The target is a hemerythrin-like metal-binding protein from Terriglobia.

Target sequence: MTDMPLFKWTKAHAVFVNEVDAQHQNLFRMADELHRAILGGADTARTLELLKALIAAAEDHFTYEERLMRASEYAAYPWHKQQHDTVRKRAAQFVPRIESGEGEAAILLLEFLSGWLKDHTSLTDRMLGAHLRNYYRLRSLAS

Starting nanobody, numbered sequentially along the chain: EVQLVESGGGVVQPGGSLRLSCVASRIISSNRFMAWYRQTPGNQRDWLATIYGVNQAKYADSVKGRFTVSRDNAKNTVYLQMNSLRPEDTALYYCRDTRYDYWGQGTLVTVSS

A model of the two together, with the target as the first chain:
Amino acid sequence: MTDMPLFKWTKAHAVFVNEVDAQHQNLFRMADELHRAILGGADTARTLELLKALIAAAEDHFTYEERLMRASEYAAYPWHKQQHDTVRKRAAQFVPRIESGEGEAAILLLEFLSGWLKDHTSLTDRMLGAHLRNYYRLRSLAS
Amino acid sequence: EVQLVESGGGVVQPGGSLRLSCVASRIISSNRFMAWYRQTPGNQRDWLATIYGVNQAKYADSVKGRFTVSRDNAKNTVYLQMNSLRPEDTALYYCRDTRYDYWGQGTLVTVSS
């Protein structure tokens, strides 16, 4: 059996909100690029460049979702934001570890990203997606 | 809870080979990150290798080309094949489930003439 790609967005990851799904697809693409670079023997500078770009894209994504959550009065906003804050902190901690040349740091980063992207798109964002679809439908009916 | 049990350690001559096994108490999926470490007296554990797919693995420079990690998911087992062994490979060898920080008890490898 051949290995599945570690980072590949599929329809199973969809939360059925177009812009959120597009941002998720971009995050998966960037994570895949980082994975391939690490396997291909990328040096510390290249690895950090890709990691920092991914952190920035994730921050833009988190900020976007948090704005949607506030604008739509999403009741689970505090819980969802806490999930984002945990990722912000943990992702940032990998930067100095990779800078220091810790040999295991890159593979631990890939493990972290794999688990996070899977969990984030399965429960956390599926709940938000369902809320947003209801919110937009009710606003359409009220107009 | 996952319990991990290493085995296959022993005494071997320089240049020899040895295969270590790490048996998990529950089914481990092929995408689970499983790692091998070793430790000598007075030192911290050194990372050796991580397997995270059927054929996807990453190795520390000190063992690249000599050690190979593999898995048999039907047996819930991860292997470390050690070739071209040297006296400095003498250590207590551990496996670890890095996501949940589960460790085995270790298995001793002694490389001596």

All structures and effects described here are computed predictions, not measurements, and real binding may differ.

The first mutant is V54I, in the nanobody's CDR2, where the valine's backbone hydrogen bonds to target D3. Predicted affinity is essentially unchanged, so valine stays. The isoleucine keeps that bond and also packs against target M1, but this contact with a presumably mobile chain end seems to add little.

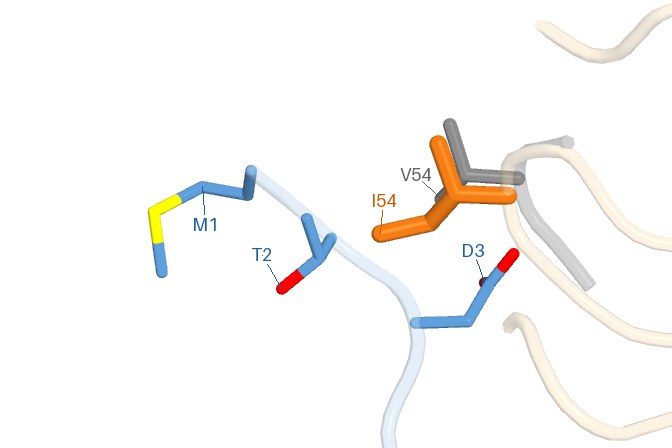
V54I beside target M1, T2 and D3, with the old side chain in gray, the new one in orange and target residues in blue. Only one of the repeated predictions is pictured each time, with dashes for its possible hydrogen bonds; the discussion ignores those that don't recur across predictions.

G53P changes the neighboring CDR2 glycine, which only grazes target D3. The mutant ranks far worse, and the model cannot place it reliably on the target. Proline restricts the backbone where glycine leaves it free, so it may prevent the loop shape that presents the following residues to D3.

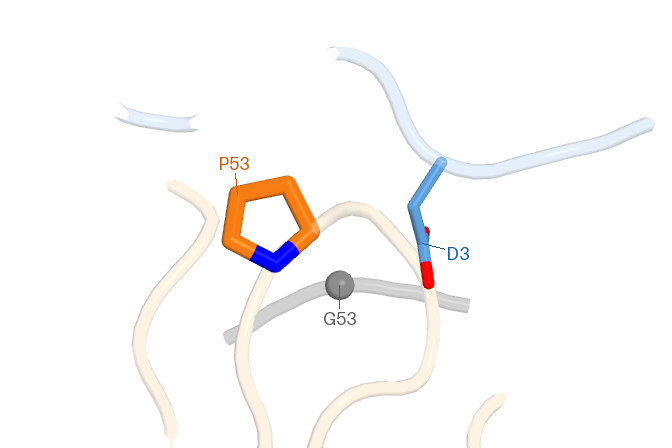
G53P overlaid on the earlier design's pose, with target D3.

Further along CDR2, Q56K replaces a glutamine that lies against target D3 and hydrogen bonds to it through the backbone. Predicted affinity falls sharply, with no dependable binding arrangement. A lysine near an aspartate looks reasonable on paper, and the contacts do not explain the loss.

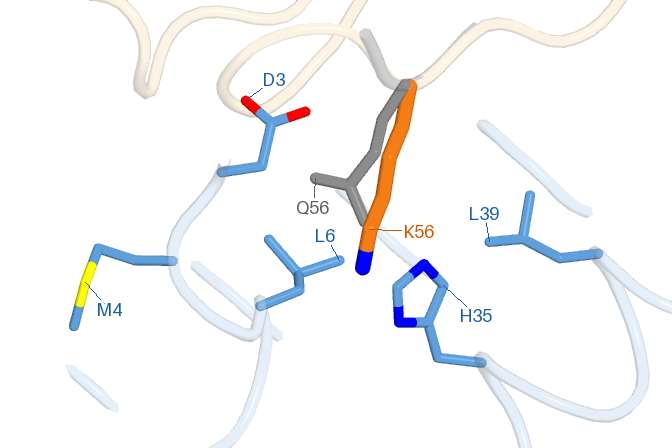
Q56K overlaid on the earlier design's pose, with target D3, M4, L6, H35 and L39.

Y52R exchanges a CDR2 tyrosine that packs against target L6, H35 and I107 and hydrogen bonds to H35. This mutant ranks about level with the starting design and is not kept. However, the nanobody now sits differently, and the arginine makes no consistent contact with the target. The tie therefore does not show that arginine can do the tyrosine's job.

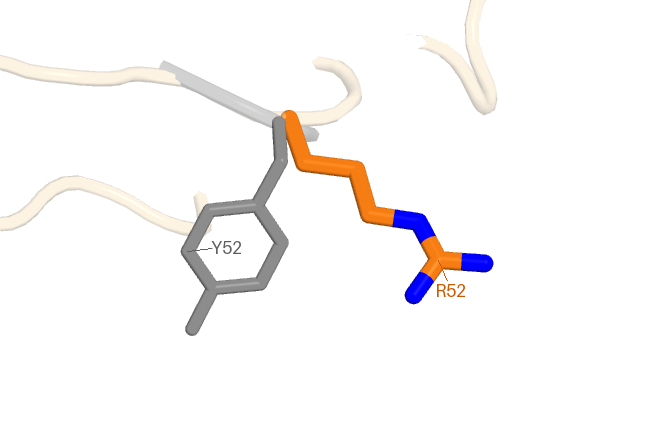
Y52R with the earlier binder overlaid on the mutant's pose and no target residue near enough to draw.

In CDR3, T98I replaces a threonine that touches target L108 and hydrogen bonds to E111. The mutation is expected to hurt badly, and no convincing complex emerges. Isoleucine gives up the hydroxyl and adds bulk to a side chain that branches right next to the backbone, a shape that may fit poorly against this helix.

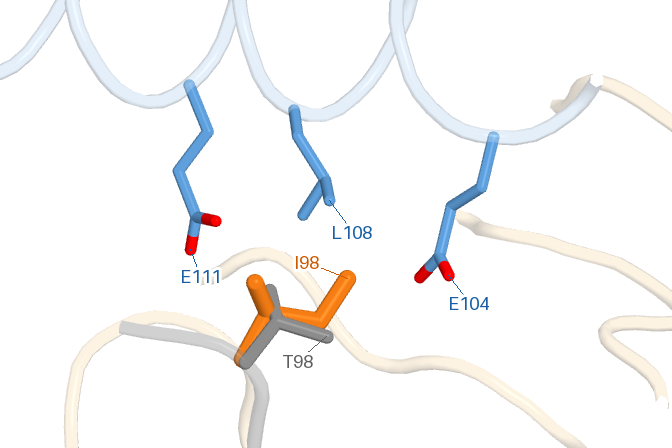
T98I overlaid on the earlier design's pose, with target E104, L108 and E111.

F33Y adds a hydroxyl to the CDR1 phenylalanine that rests against target L6, I107, L110 and E111. It ranks far below the starting design, and its placement on the target is uncertain. The ring's surroundings are largely hydrophobic, and probably offer the hydroxyl too little room or no suitable partner.

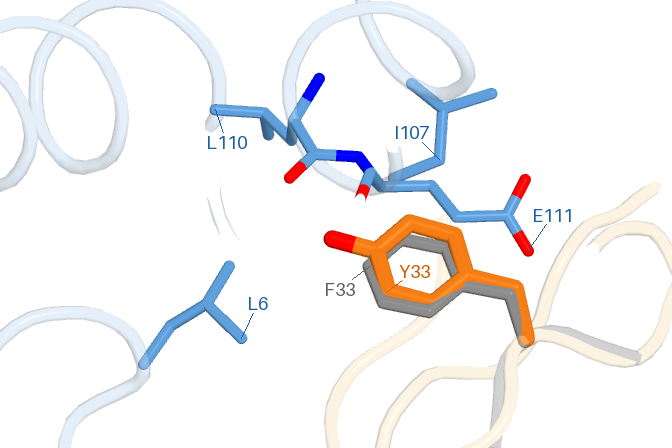
F33Y overlaid on the earlier design's pose, with target L6, I107, L110 and E111.

K58L changes a CDR2 lysine that lies across target I38 and I107. Predicted affinity rises, and this becomes the best design so far. Leucine keeps those contacts and adds target L39, although elsewhere the nanobody's T98 loses touch with L108. The lysine was apparently useful for its hydrocarbon stem, and leucine likely covers this greasy patch better without bringing a charge to it.

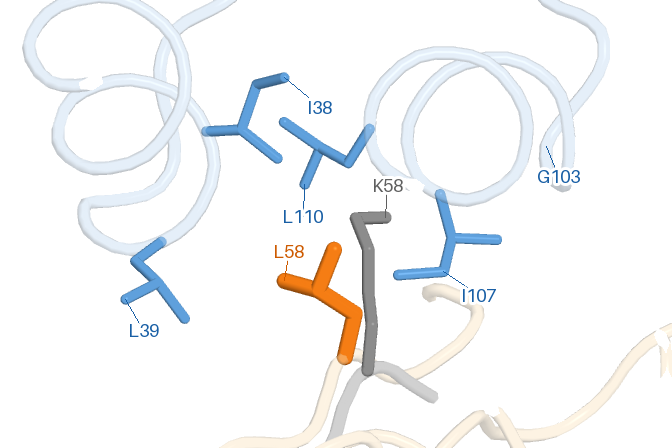
K58L with target I38, L39, G103, I107 and L110.

With L58 in place, N55Y alters a CDR2 asparagine whose backbone hydrogen bonds to target D3. The ranking hardly moves, and asparagine is retained. The tyrosine preserves the backbone bond and packs on target M1. As with V54I, extra packing on the target's first residue brings no evident gain.

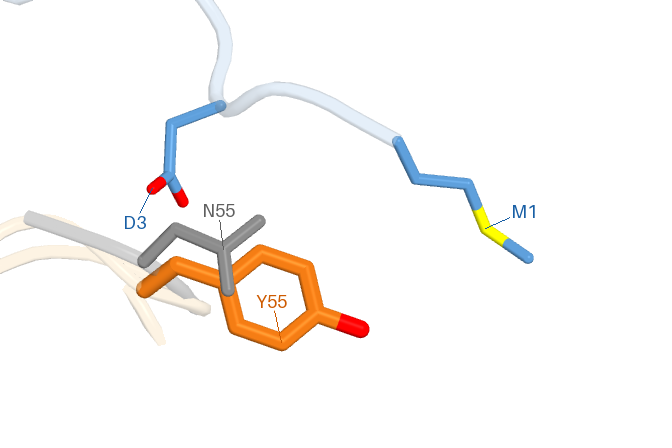
N55Y with target M1 and D3.

Y52F removes just the hydroxyl from the tyrosine that sits against target L6, H35 and I107 and hydrogen bonds to H35. Predicted affinity falls steeply, and the model has little confidence in where the nanobody sits. Since the ring is still there, the likely cause is loss of the bond to H35, which seems important for this binding orientation.

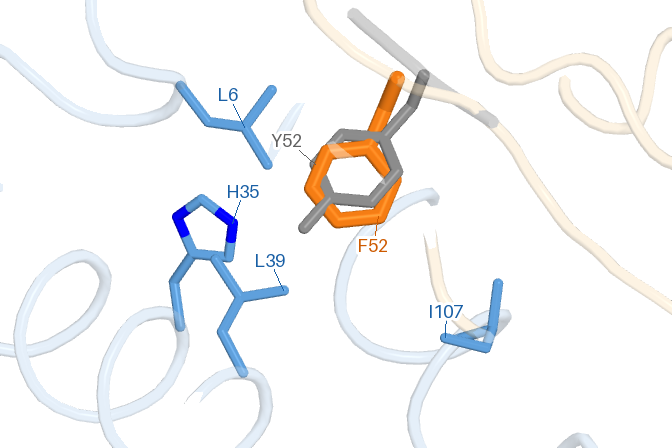
Y52F with target L6, H35, L39 and I107.

T98M replaces the CDR3 threonine, whose contact in the best design so far is its hydrogen bond to target E111. The mutant ranks better and is carried forward. Methionine gives up that bond and packs on target I107 and L108. Nearby, the nanobody's R99 trades its backbone bond to E111 for packing against it and gains a salt bridge to D119, while F33 reaches target S114.

The threonine hydroxyl is thus dispensable here. Methionine is unbranched and flexible, so it may reach the hydrophobic face of the helix in a way isoleucine cannot, though T98I was tested before L58 was present.

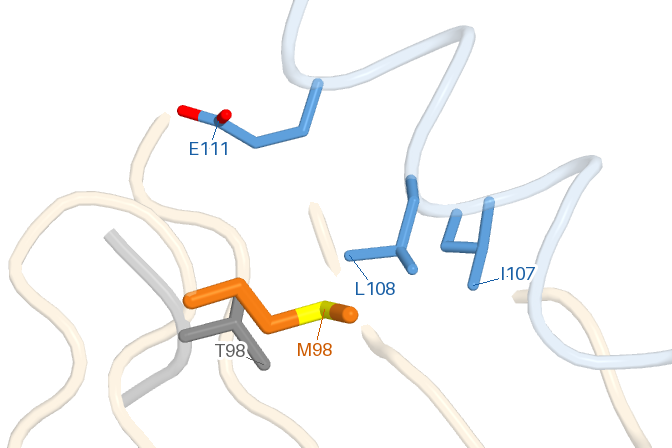
T98M with target I107, L108 and E111.

Y52D puts a short acid in place of the tyrosine that contacts target L6, H35 and I107. It is expected to hurt, and the tyrosine stays. Aspartate still hydrogen bonds to H35 but loses the ring's packing. The nanobody's V54 and N55 lose their backbone bonds to D3, and F33 leaves S114. New contacts from V54 to target L6, Q56 to L39 and M98 to E104 do not compensate. A partner for H35 seems to help hold this orientation, but not to replace the ring.

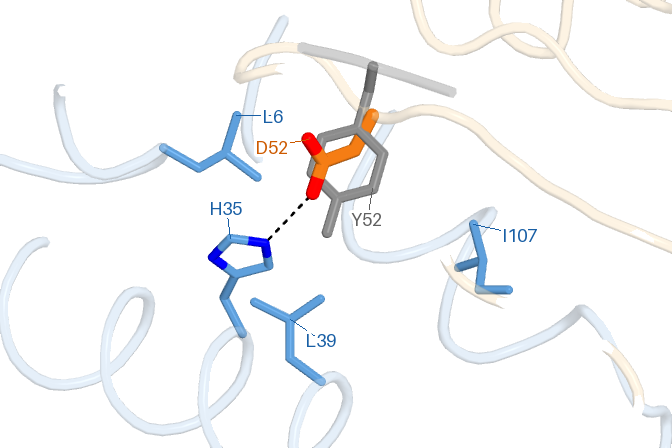
Y52D with target L6, H35, L39 and I107.

Y52V swaps the same tyrosine, with its packing and its bond to H35, for a small hydrophobic residue. This ranks much worse than the best design so far and gives no trustworthy pose. Valine has neither the ring's reach nor a hydrogen-bonding group. Tyrosine probably suits the site because it supplies both, and the only substitution that matched it, arginine, did so in a different pose.

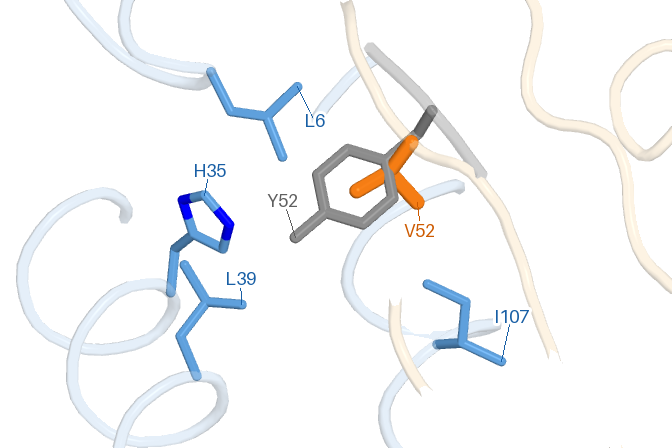
Y52V overlaid on the earlier design's pose, with target L6, H35, L39 and I107.

R99G removes the CDR3 side chain that packs on target E111 and forms salt bridges with E111 and D119. Predicted affinity falls, so arginine is kept. Glycine only brushes E111, and over in CDR2 the nanobody's V54, N55 and Q56 all lose their backbone bonds to D3. Pairing with this acidic stretch may steady the whole nanobody, although glycine could also be loosening CDR3 itself.

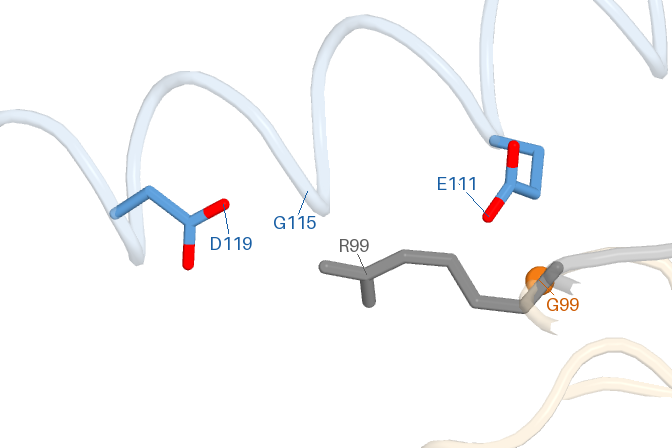
R99G with target E111, G115 and D119.

Q56R replaces the CDR2 glutamine that packs on target D3 and bonds to it through the backbone. The mutation is expected to help, and it joins L58 and M98 in the best design so far. Arginine keeps the D3 contacts, extends to target H35 and L39, and hydrogen bonds to the backbone of M4. The nanobody's N55 also gains a bond to the backbone of M1, while F33 loses S114.

Positive charge alone is an unlikely explanation, since lysine ranked far worse here, albeit in the starting design. Arginine's broad, flat guanidinium group can both pack and donate hydrogen bonds, which may let it link the target's N-terminal loop to the adjacent helix.

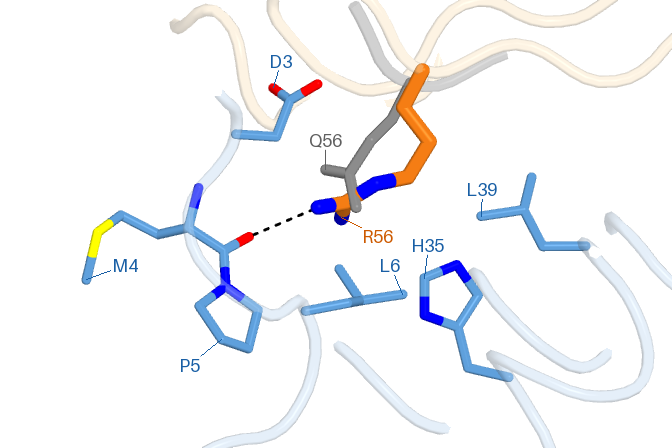
Q56R with target D3, M4, P5, L6, H35 and L39.

V54T introduces a hydroxyl at the CDR2 valine, which now packs on target M1 as well as making its backbone bond to D3. The mutant ranks worse and is set aside. Threonine keeps the backbone bond and adds a side-chain bond to D3, but no longer packs on M1. The nanobody's N55 also loses its bond to M1, and R56 its backbone bond to D3. The new bond seems to come at the expense of its neighbors, whereas hydrophobic isoleucine was tolerated.

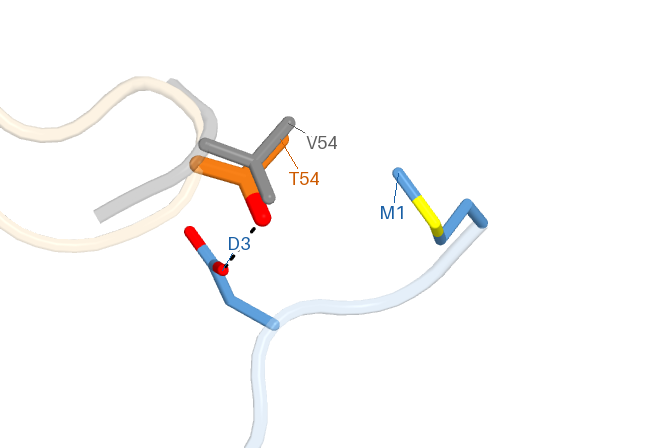
V54T with target M1 and D3.

R56D reverses the charge of the arginine that contacts target D3, M4, H35 and L39. Predicted affinity falls, and arginine remains. The aspartate holds no lasting contact with the target, and the nanobody's V54 and N55 lose their hydrogen bonds to the N-terminal loop, although F33 regains S114. Aspartate is probably too short to span the site and may be repelled by D3.

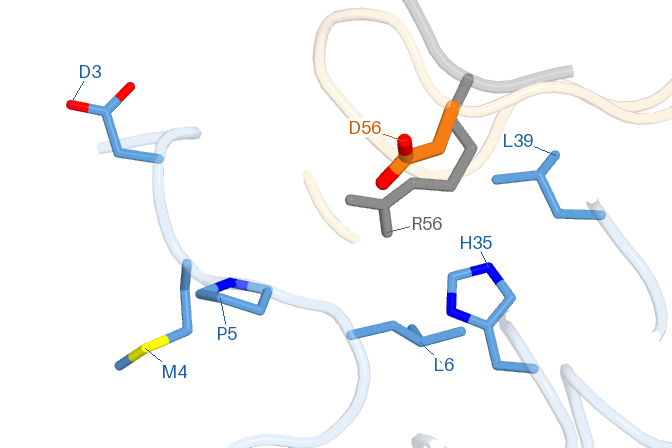
R56D with target D3, M4, P5, L6, H35 and L39.

L58G strips away the CDR2 leucine that covers target I38, L39 and I107. This is expected to hurt, so leucine is retained. Glycine scarcely reaches I107, and the nanobody's Y52 loses its own packing on that residue. Leucine's advantage over lysine therefore seems to come from filling the hydrophobic patch, beyond simply removing a charge.

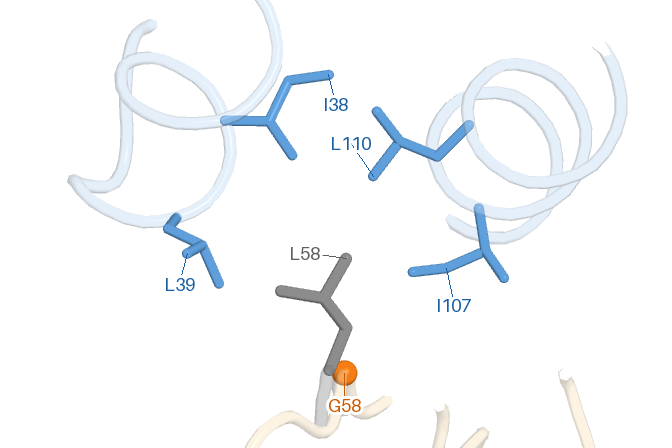
L58G with target I38, L39, I107 and L110.

The best design overall carries K58L, T98M and Q56R. It ranks far better than the starting nanobody, with moderate confidence in the predicted interface.

Final sequence: EVQLVESGGGVVQPGGSLRLSCVASRIISSNRFMAWYRQTPGNQRDWLATIYGVNRALYADSVKGRFTVSRDNAKNTVYLQMNSLRPEDTALYYCRDMRYDYWGQGTLVTVSS

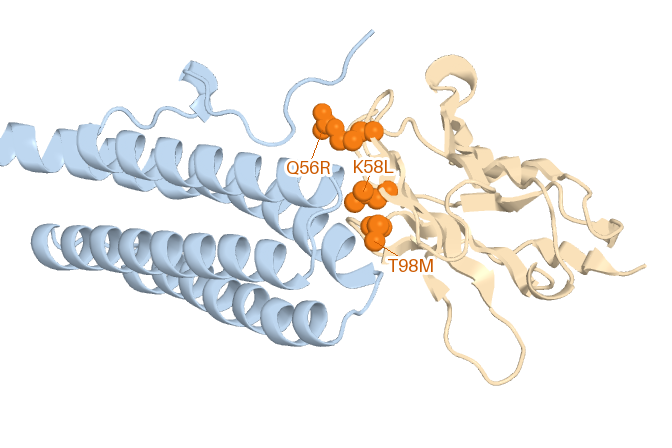
The final complex, with the target in pale blue, the nanobody in pale orange and the side chains that differ from the start as orange spheres.

The predictions favor a binder that covers the hydrophobic surface around target I107, including L6, I38, L39, L108 and L110. On the nanobody, that means phenylalanine at 33, leucine at 58 and flexible methionine at 98, with W47 and T50 also resting on I107. Position 52 favors tyrosine, which both packs and hydrogen bonds to target H35.

Around this core, the predictions favor arginine at 56 to reach between the target's N-terminal loop and H35 and L39, and arginine at 99 to pair with target D119. The nanobody's Y37 and R96 engage target E104, though neither was varied. The backbone of nanobody residues 54 to 56 should stay bonded to target D3, with glycine at 53 and a hydrophobic residue at 54, and extra bulk toward target M1 offers no predicted gain.

The changes predicted to hurt are adding a hydroxyl at 33 or 54, removing the hydroxyl or ring at 52 while relying on this pose, proline at 53, lysine or aspartate at 56, isoleucine at 98, and glycine at 58 or 99.